A tyrosine exposed on a strand of the bacterial transcription elongation factor GreA marked the site studied here. Other aromatic side chains lay beside it, and the surface extended to loops bearing prolines and to a pair of aspartates.

The GreA target had the sequence: MSEIYLTREGRKKLIKELNELQKRKPLIQDEIASAREHGDLRENAEYCAAKETLANLIRRIMELTSKIACAKIIEEQNIDSDKVFIGVTVTIKDEYGADYQYAIVDLEEADPVANRISIQSPLAQGLLGHTAGETVAVELPAGKTKFKILKISRYQGN

The starting design, a helical minibinder of 92 residues, had the sequence: MSTRERLLEAFKKELAELEALAARPGVTEEELKAQRAKIMRLFLALPPPDSDFGPPPEEYTPEDREIGKQIKARFERAMAILKEARRRLAAQ

Here is the predicted structure of the unmutated complex.
């Protein structure tokens, strides 16, 4: 399992989500218990939906618990900004002269509209490990496109 | 509104801007390049539904796949408009 990195604020948001899910869990368990008292459970659509919701919620709780426990805090790490890696902001130039700036973050913190791309995105994967000054060919859905890496800096959060 | 829905709305806005720009007499190559960059910025940030870098995220519901199709169609439309607009400029 690869290492997981989150911003301090990102980890705080995941903890808040975890707390909210843990508050919802007993409410759903009560719904299931109530449905058991009132009849044939196998064909009750409400009972089946509640069980599925509980299963999904438990799965998400487990996922969040693991990420929160295993994640390294980007702000506390001495991240080397010499090469493209999670926790950096990269500035690139395409073949047409346009500049783009993206922060590379974990999937949980990705927001394409805010120029935060997941480490798993095609662009990030193509840039990983390269340094400023390099021209890198990246496999994109629209075809191979070359980018020159202009600058790599530490991601400061939001 | 979900992240994908916000991205679709951003694409709709930039495509509408491109359509207006391409229809304007006297449009310049600089204006087309600037608008292309805005559209490309959004596209470069979008992971494809069937990425080679892993399985689709959990949020790839039928609804998410439909939003992805709409974004892809708008990107393709934008590239076609840009290609035609550049061809017209080159003919001047």
């Amino acid at each position: 399992m690869s290492e997981i990195y989150l911003t301090r604020e990102g980890r705080k948001k995941l903890i808040k989500e975890l707390n909210e899910l843990q508050k919802r869990k007993p409410l759903i368990q009560d719904e299931i218990a109530s449905a058991r008292e009132h009849g044939d459970l196998r064909e009750n659509a409400e009972y089946c939906a509640a069980k599925e919701t509980l299963a999904n919620l438990i799965r998400r709780i487990m996922e969040l618990t693991s990420k929160i426990a295993c994640a390294k805090i980007i702000e506390e790490q001495n991240i080397d900004s010499d090469k493209v890696f999670i926790g950096v902001t990269v500035t690139i130039k395409d073949e047409y002269g346009a500049d783009y700036q993206y922060a590379i973050v974990d999937l949980e913190e990705a927001d394409p509209v805010a120029n935060r791309i997941s480490i798993q995105s095609p662009l990030a994967q193509g840039l990983l490990g390269h340094t400023a000054g390099e021209t890198v060919a990246v496999e994109l859905p629209a075809g191979k496109t070359k980018f020159k890496i202009l600058k790599i800096s530490r991601y400061q959060g939001n | 509104m979900s992240t994908r829905e916000r991205l679709l709305e951003a694409f709709k806005k930039e495509l509408a801007e491109l359509e207006a720009l391409a229809a304007r007499p006297g449009v310049t190559e600089e204006e087309l390049k600037a608008q292309r960059a805005k559209i490309m910025r959004l596209f470069l940030a979008l992971p494809p539904p069937d990425s080679d870098f892993g399985p689709p995220p959990e949020e790839y519901t039928p609804e998410d796949r439909e939003i992805g199709k709409q974004i892809k169609a708008r990107f393709e439309r934008a590239m076609a408009i840009l290609k035609e607009a550049r061809r017209r400029l080159a003919a001047q």

No binding was measured; every structure and outcome described here was computed.

That tyrosine, target Y100, was covered by M40, R41 and L44 from the binder's second helix. From the same helix, R36 formed a salt bridge with target D94, and F43 rested on target P141 and A142. Binder T3, L7 and A45 gathered around target P112, while binder R6 paired with the adjacent D111. Each mutant was made from the best design so far, termed the incumbent, and compared with it. All substitutions were in the binder.

## Mutant 1: K33→R and F43→Y

Once K33→R and F43→Y were made, the binder was predicted to grip GreA more tightly than the starting design. Both lay in the second helix. F43 had contacted target P141 and A142, whereas Y43 lay against L140 and P141 and hydrogen-bonded to the A142 backbone. Binder F75 also settled onto A142. K33 had lacked a steady partner, and R33 only grazed target Y96. The new hydrogen bond offered a plausible explanation, although this pair could not apportion the credit. Both substitutions were carried forward.

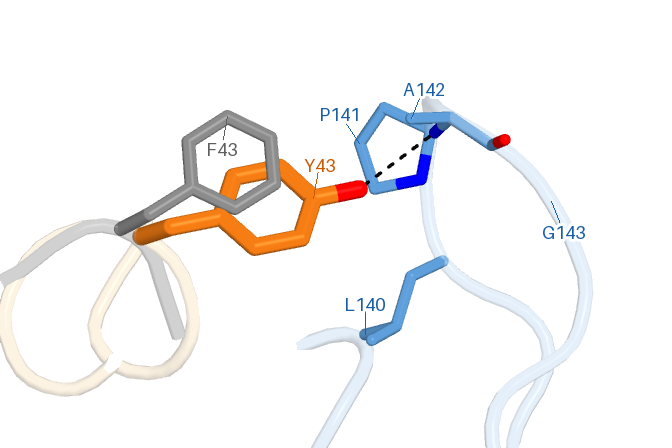
F43→Y is shown beside target L140, P141, A142 and G143, with the old side chain in gray, the new one in orange and target residues in blue. In every panel, a dashed line is a polar contact in that particular model; the text goes by what most predictions agree on, which may be fewer bonds.

## Mutant 2: R6→S and L7→K

Versus the incumbent, the mutant with R6→S and L7→K was predicted to be a far weaker binder. In the first helix, R6 had formed the salt bridge to target D111 and L7 had covered P112. The mutant could not be placed reliably on GreA, so its contacts were unknown. Serine lacks arginine's charge and reach, and lysine brings a charge to a nonpolar contact, so either might have been responsible.

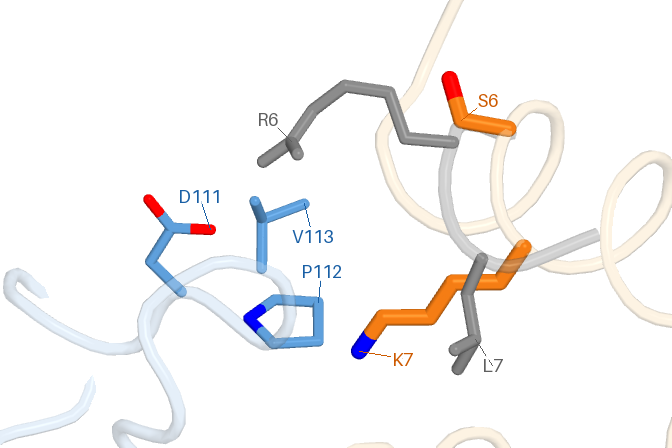
R6→S and L7→K are shown with target D111, P112 and V113.

## Mutant 3: A45→T

Predicted binding, given A45→T, dropped. A45, at the end of the second helix, had touched only target P112, while threonine also reached Y102 and I117. The additional contacts did not explain the decline, though a branched, partly polar side chain may have fitted poorly in a space suited to a methyl group.

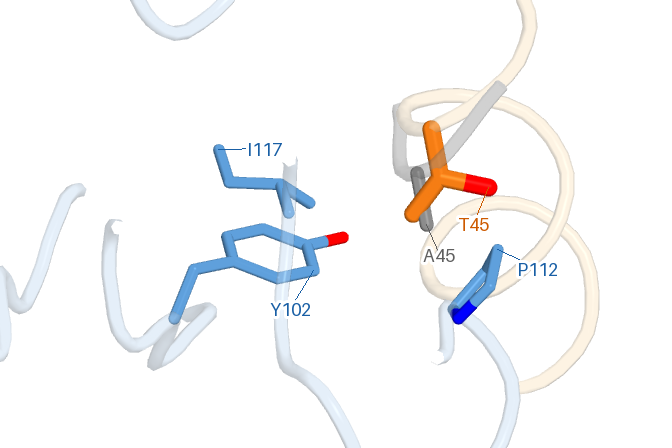
A45→T is shown with target Y102, P112 and I117.

## Mutant 4: R41→S and G54→S

With R41→S and G54→S, computed affinity was greatly lowered relative to the incumbent. R41 had stretched across target Y100, Y102 and N115, with a hydrogen bond to N115 and a backbone hydrogen bond to Y102. G54, in a binder loop, had made no lasting contact. No dependable arrangement of the complex emerged. Shortening the arginine seemed the likelier cause, but a loss of glycine's flexibility could not be excluded.

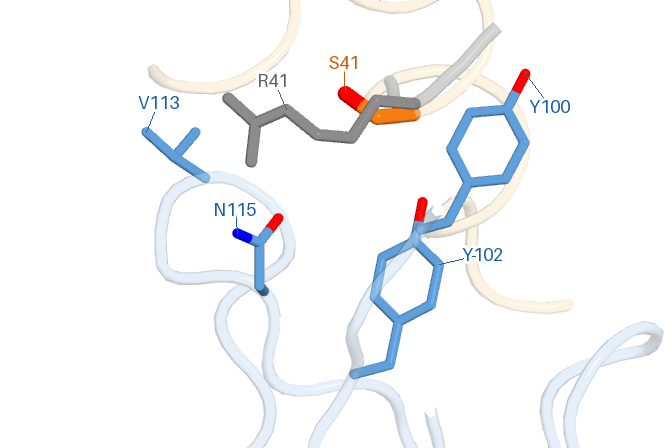
R41→S is shown with target Y100, Y102, V113 and N115.

## Mutant 5: A37→L

The prediction for A37→L was, in short, worse binding. A37, in the second helix, had only brushed target A98 and Y100. Leucine pressed against Y100, but binder R41 lost its own contact with that ring. The larger side chain thus appeared to compete with a neighbour for the same surface.

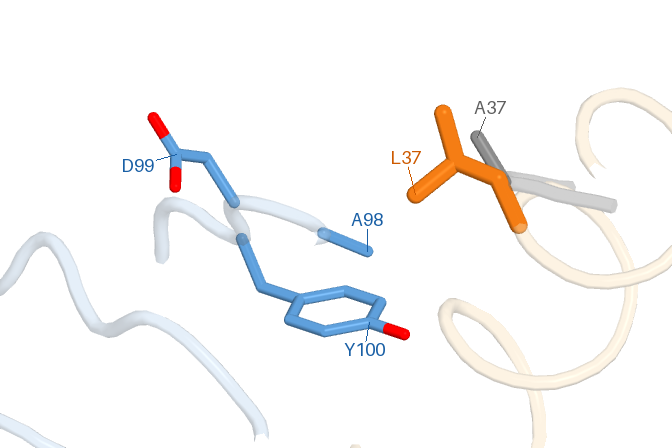
A37→L is shown with target A98, D99 and Y100.

## Mutant 6: R41→S and L46→I

In modelled binding, the mutant carrying R41→S and L46→I fell far short of the incumbent. S41 kept the contact with target Y100 and the backbone hydrogen bond to Y102, but no longer lay against Y102 or engaged N115 at all. Just beyond the second helix, L46 had skimmed target S121, P122 and P141, and isoleucine sat more fully on P141. Although R41→S was never tested alone, its presence in two severe losses suggested that arginine's length and polar tip mattered.

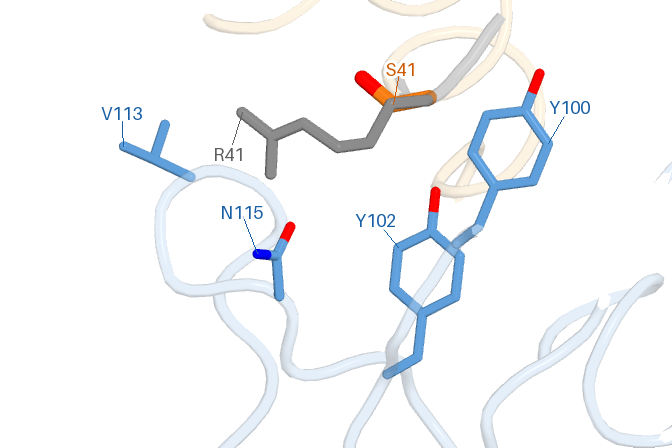
R41→S is shown among target Y100, Y102, V113 and N115.

## Mutant 7: L7→I and R36→L

After L7→I and R36→L, the binder was expected to hold GreA much more loosely than the incumbent did. L7 had rested on target P112, and R36 had paired with D94 while lying along Y96. The mutant's position was too uncertain for new contacts to be assigned. Leucine cannot form a salt bridge, which might account for the result, but isoleucine's branching near the backbone could also have disturbed the first helix.

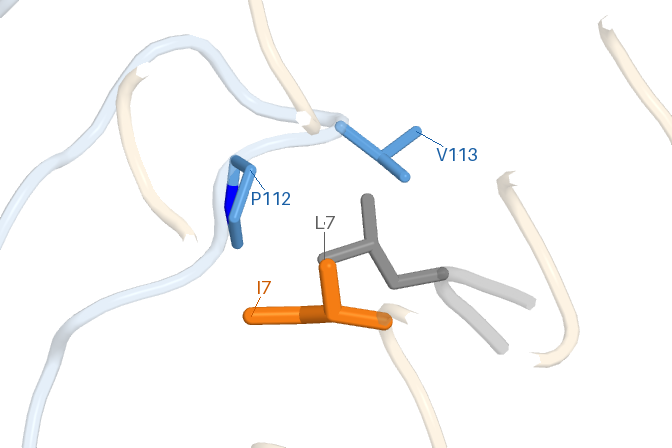
L7→I is shown with target P112 and V113.

## Mutant 8: R36→I and L44→R

Against the incumbent, the mutant with R36→I and L44→R was computed to be much the weaker binder. L44 had nestled among target Y100, Y102 and F147, and R36 had engaged D94 and Y96. No trustworthy binding mode was found. Placing a charge in the aromatic cluster was probably costly, as was removing the partner of D94, but the two effects could not be separated.

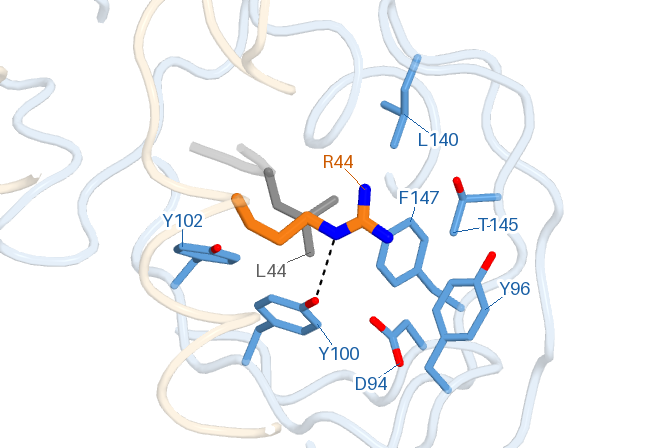
L44→R is shown with target residues including Y100, Y102, L140 and F147.

## Mutant 9: R6→H and Y43→H

Given R6→H and Y43→H, predicted binding fell steeply. R6 had paired with target D111, while Y43 had covered L140 and P141 and bonded to the A142 backbone. The new complex could not be modelled with confidence. Histidine is shorter than either residue and mostly uncharged at neutral pH, so it may have failed to replace one or both.

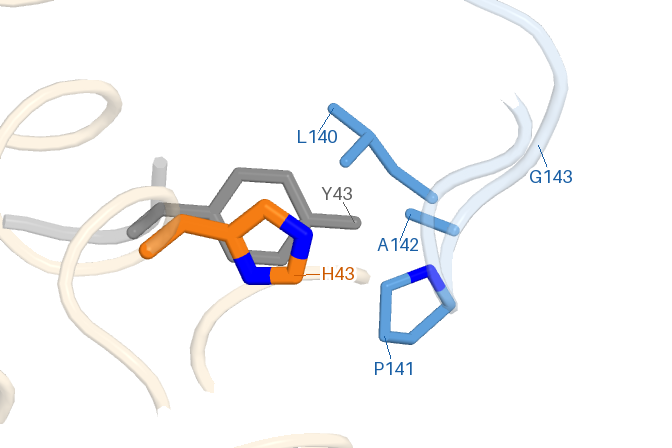
Y43→H is shown with target L140, P141, A142 and G143.

## Mutant 10: A37→Y and Y43→F

Together, A37→Y and Y43→F lowered the expected affinity relative to the incumbent. Y37 lay on target Y100, which alanine had scarcely reached. F43 contacted target P141 and A142 but gave up L140 and the hydrogen bond. Binder R41 gained a hydrogen bond to the backbone of target V113, evidently without compensating. Bulk at position 37, the missing hydroxyl at 43, or both could have been at fault.

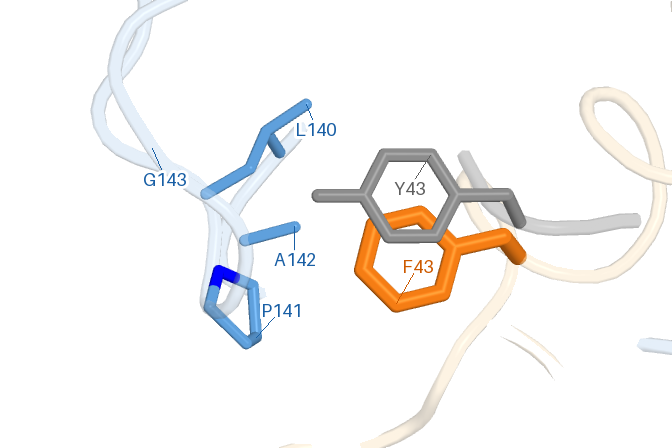
Y43→F is shown with target L140, P141, A142 and G143.

## Mutant 11: K72→I

For K72→I, the prediction was better binding. K72, in the third helix, had no stable contact with GreA, whereas isoleucine leaned on target P141. Exchanging a flexible, charged side chain for a compact hydrocarbon probably extended the nonpolar cover over this proline. The mutant became the incumbent, adding I72 to R33 and Y43.

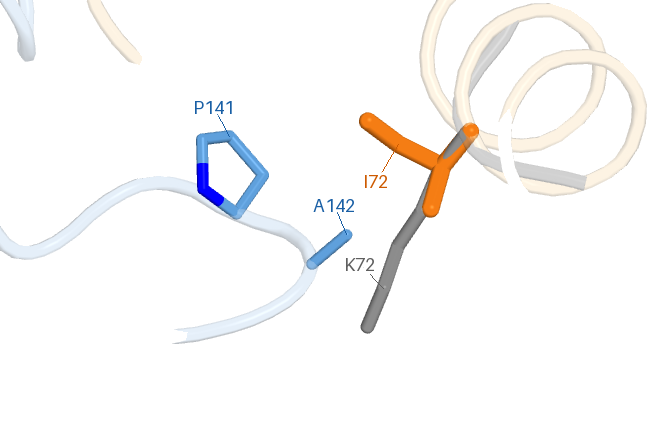
K72→I is shown with target P141 and A142, the old binder laid onto the new pose.

## Mutant 12: S2→T and I72→V

The modelled binding of the mutant with S2→T and I72→V roughly paralleled that of the incumbent. Neither serine nor threonine at the binder's amino-terminal position 2 engaged GreA steadily. Valine preserved the contact with target P141, suggesting that a somewhat smaller hydrophobic group sufficed there. Neither substitution was retained.

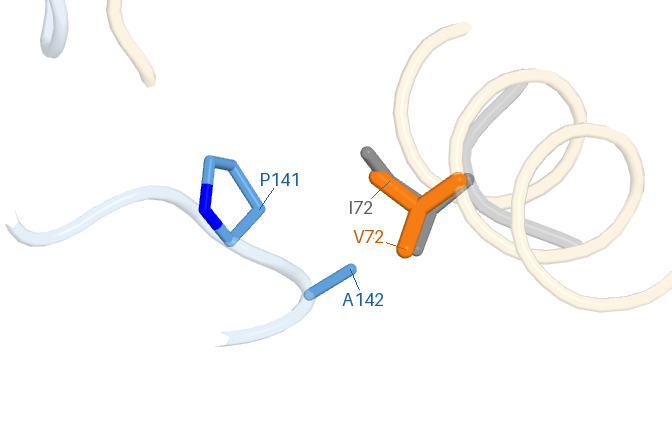
I72→V is shown with target P141 and A142, the old binder superimposed on the new pose.

## Mutant 13: R77→E

With R77→E in place, the binder was predicted to grip GreA about as tightly as the incumbent. This third-helix position had no persistent target contact before or after, which presumably explained why a charge reversal was tolerated. The incumbent kept R77.

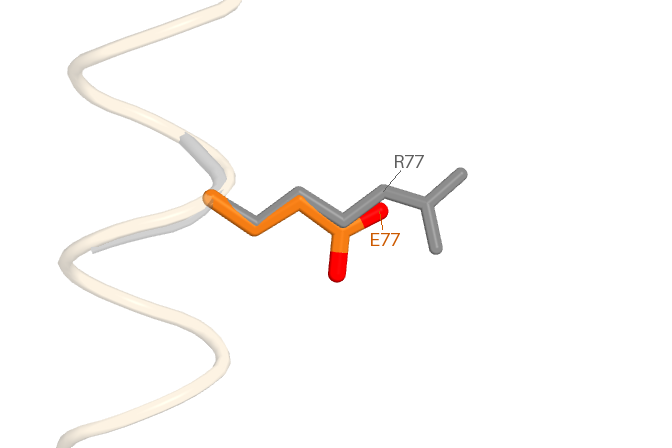
R77→E is shown with the old binder laid onto the new pose and no target residue near enough to be drawn.

## Mutant 14: Y43→F

Compared with the incumbent, the Y43→F mutant was predicted to be the weaker binder. Phenylalanine kept the contacts with target L140, P141 and A142, and binder L44 even gained one with L140, but the hydrogen bond to the A142 backbone disappeared. Because only a hydroxyl had been removed, this mutant gave the clearest evidence that the bond contributed something beyond the ring's packing. Y43 was kept.

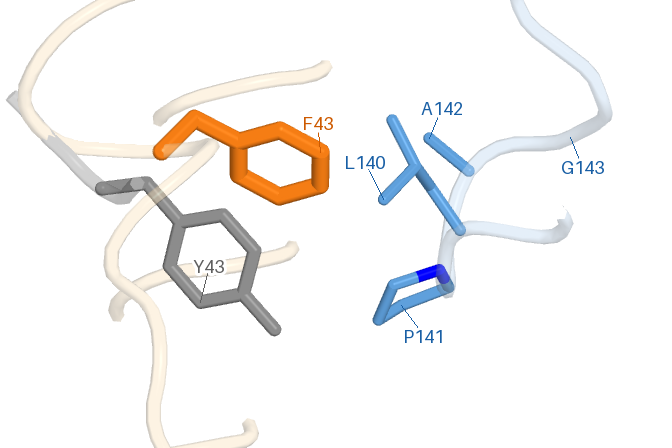
Y43→F is shown beside target L140, P141, A142 and G143.

## Mutant 15: T3→M and P49→Q

Computed binding rose with T3→M and P49→Q. At the start of the first helix, T3 had touched target P112, and the longer methionine spanned both A110 and P112. Binder loop position 49 had no steady partner as either residue. Wider nonpolar contact was a reasonable explanation, although removing the proline might also have relaxed the loop. Both substitutions were carried forward.

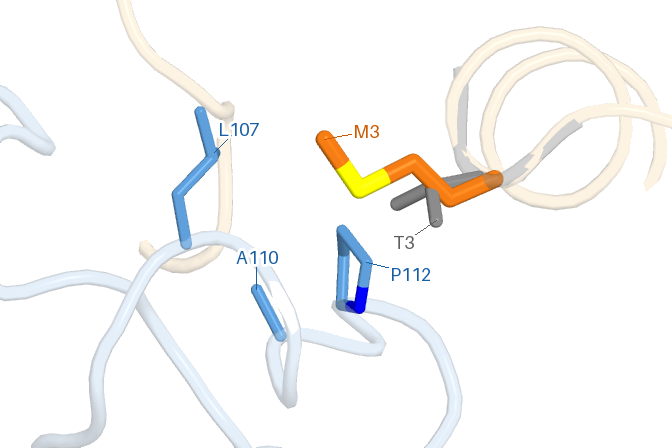
T3→M is shown with target L107, A110 and P112, the old binder laid onto the new pose.

## The resulting design and the preferences of the site

Mutant 15 was the best design overall and was predicted to bind far better than the start, through a confidently modelled interface. It carried T3→M, K33→R, F43→Y, P49→Q and K72→I.

Its sequence was: MSMRERLLEAFKKELAELEALAARPGVTEEELRAQRAKIMRLYLALPPQDSDFGPPPEEYTPEDREIGKQIIARFERAMAILKEARRRLAAQ

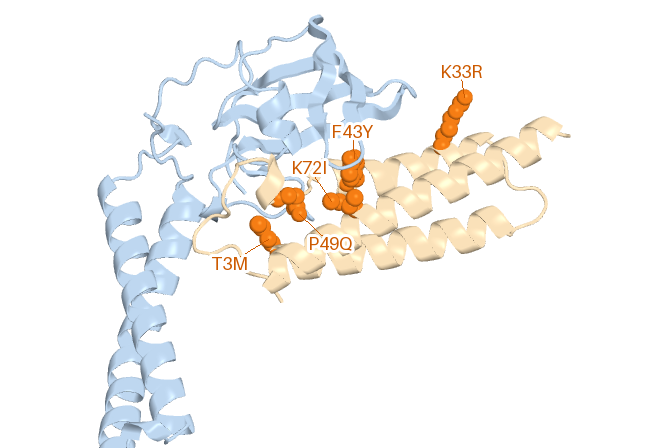
The final complex is shown with GreA in pale blue, the binder in pale orange and the side chains that differ from the start as orange spheres.

The predictions favored a second helix that covered target Y100 and its aromatic neighbours with hydrophobic M40 and L44, alongside a long R41 able to hydrogen-bond to target N115. At the target's P141 and A142, they preferred tyrosine to phenylalanine at binder position 43 and isoleucine or valine to lysine at 72, with L46 and F75 adding cover. Around target P112, the best design placed nonpolar M3, L7 and a small A45. Binder arginines at 6 and 36 complemented target D111 and D94, although their importance, like that of L7, R41 and L44, was inferred only from paired substitutions.

The predictions disfavored enlarging the binder's alanines at 37 and 45, even when this added contacts. They also disfavored mutants that removed the arginines at 6, 36 or 41 or put a charge in place of L7 or L44. Binder E58 and E59 remained near the like-charged target E63, a possible repulsion that went untested. Overall, they favored nonpolar cover over the target's prolines and aromatic rings, with polar groups placed where a specific partner lay within reach.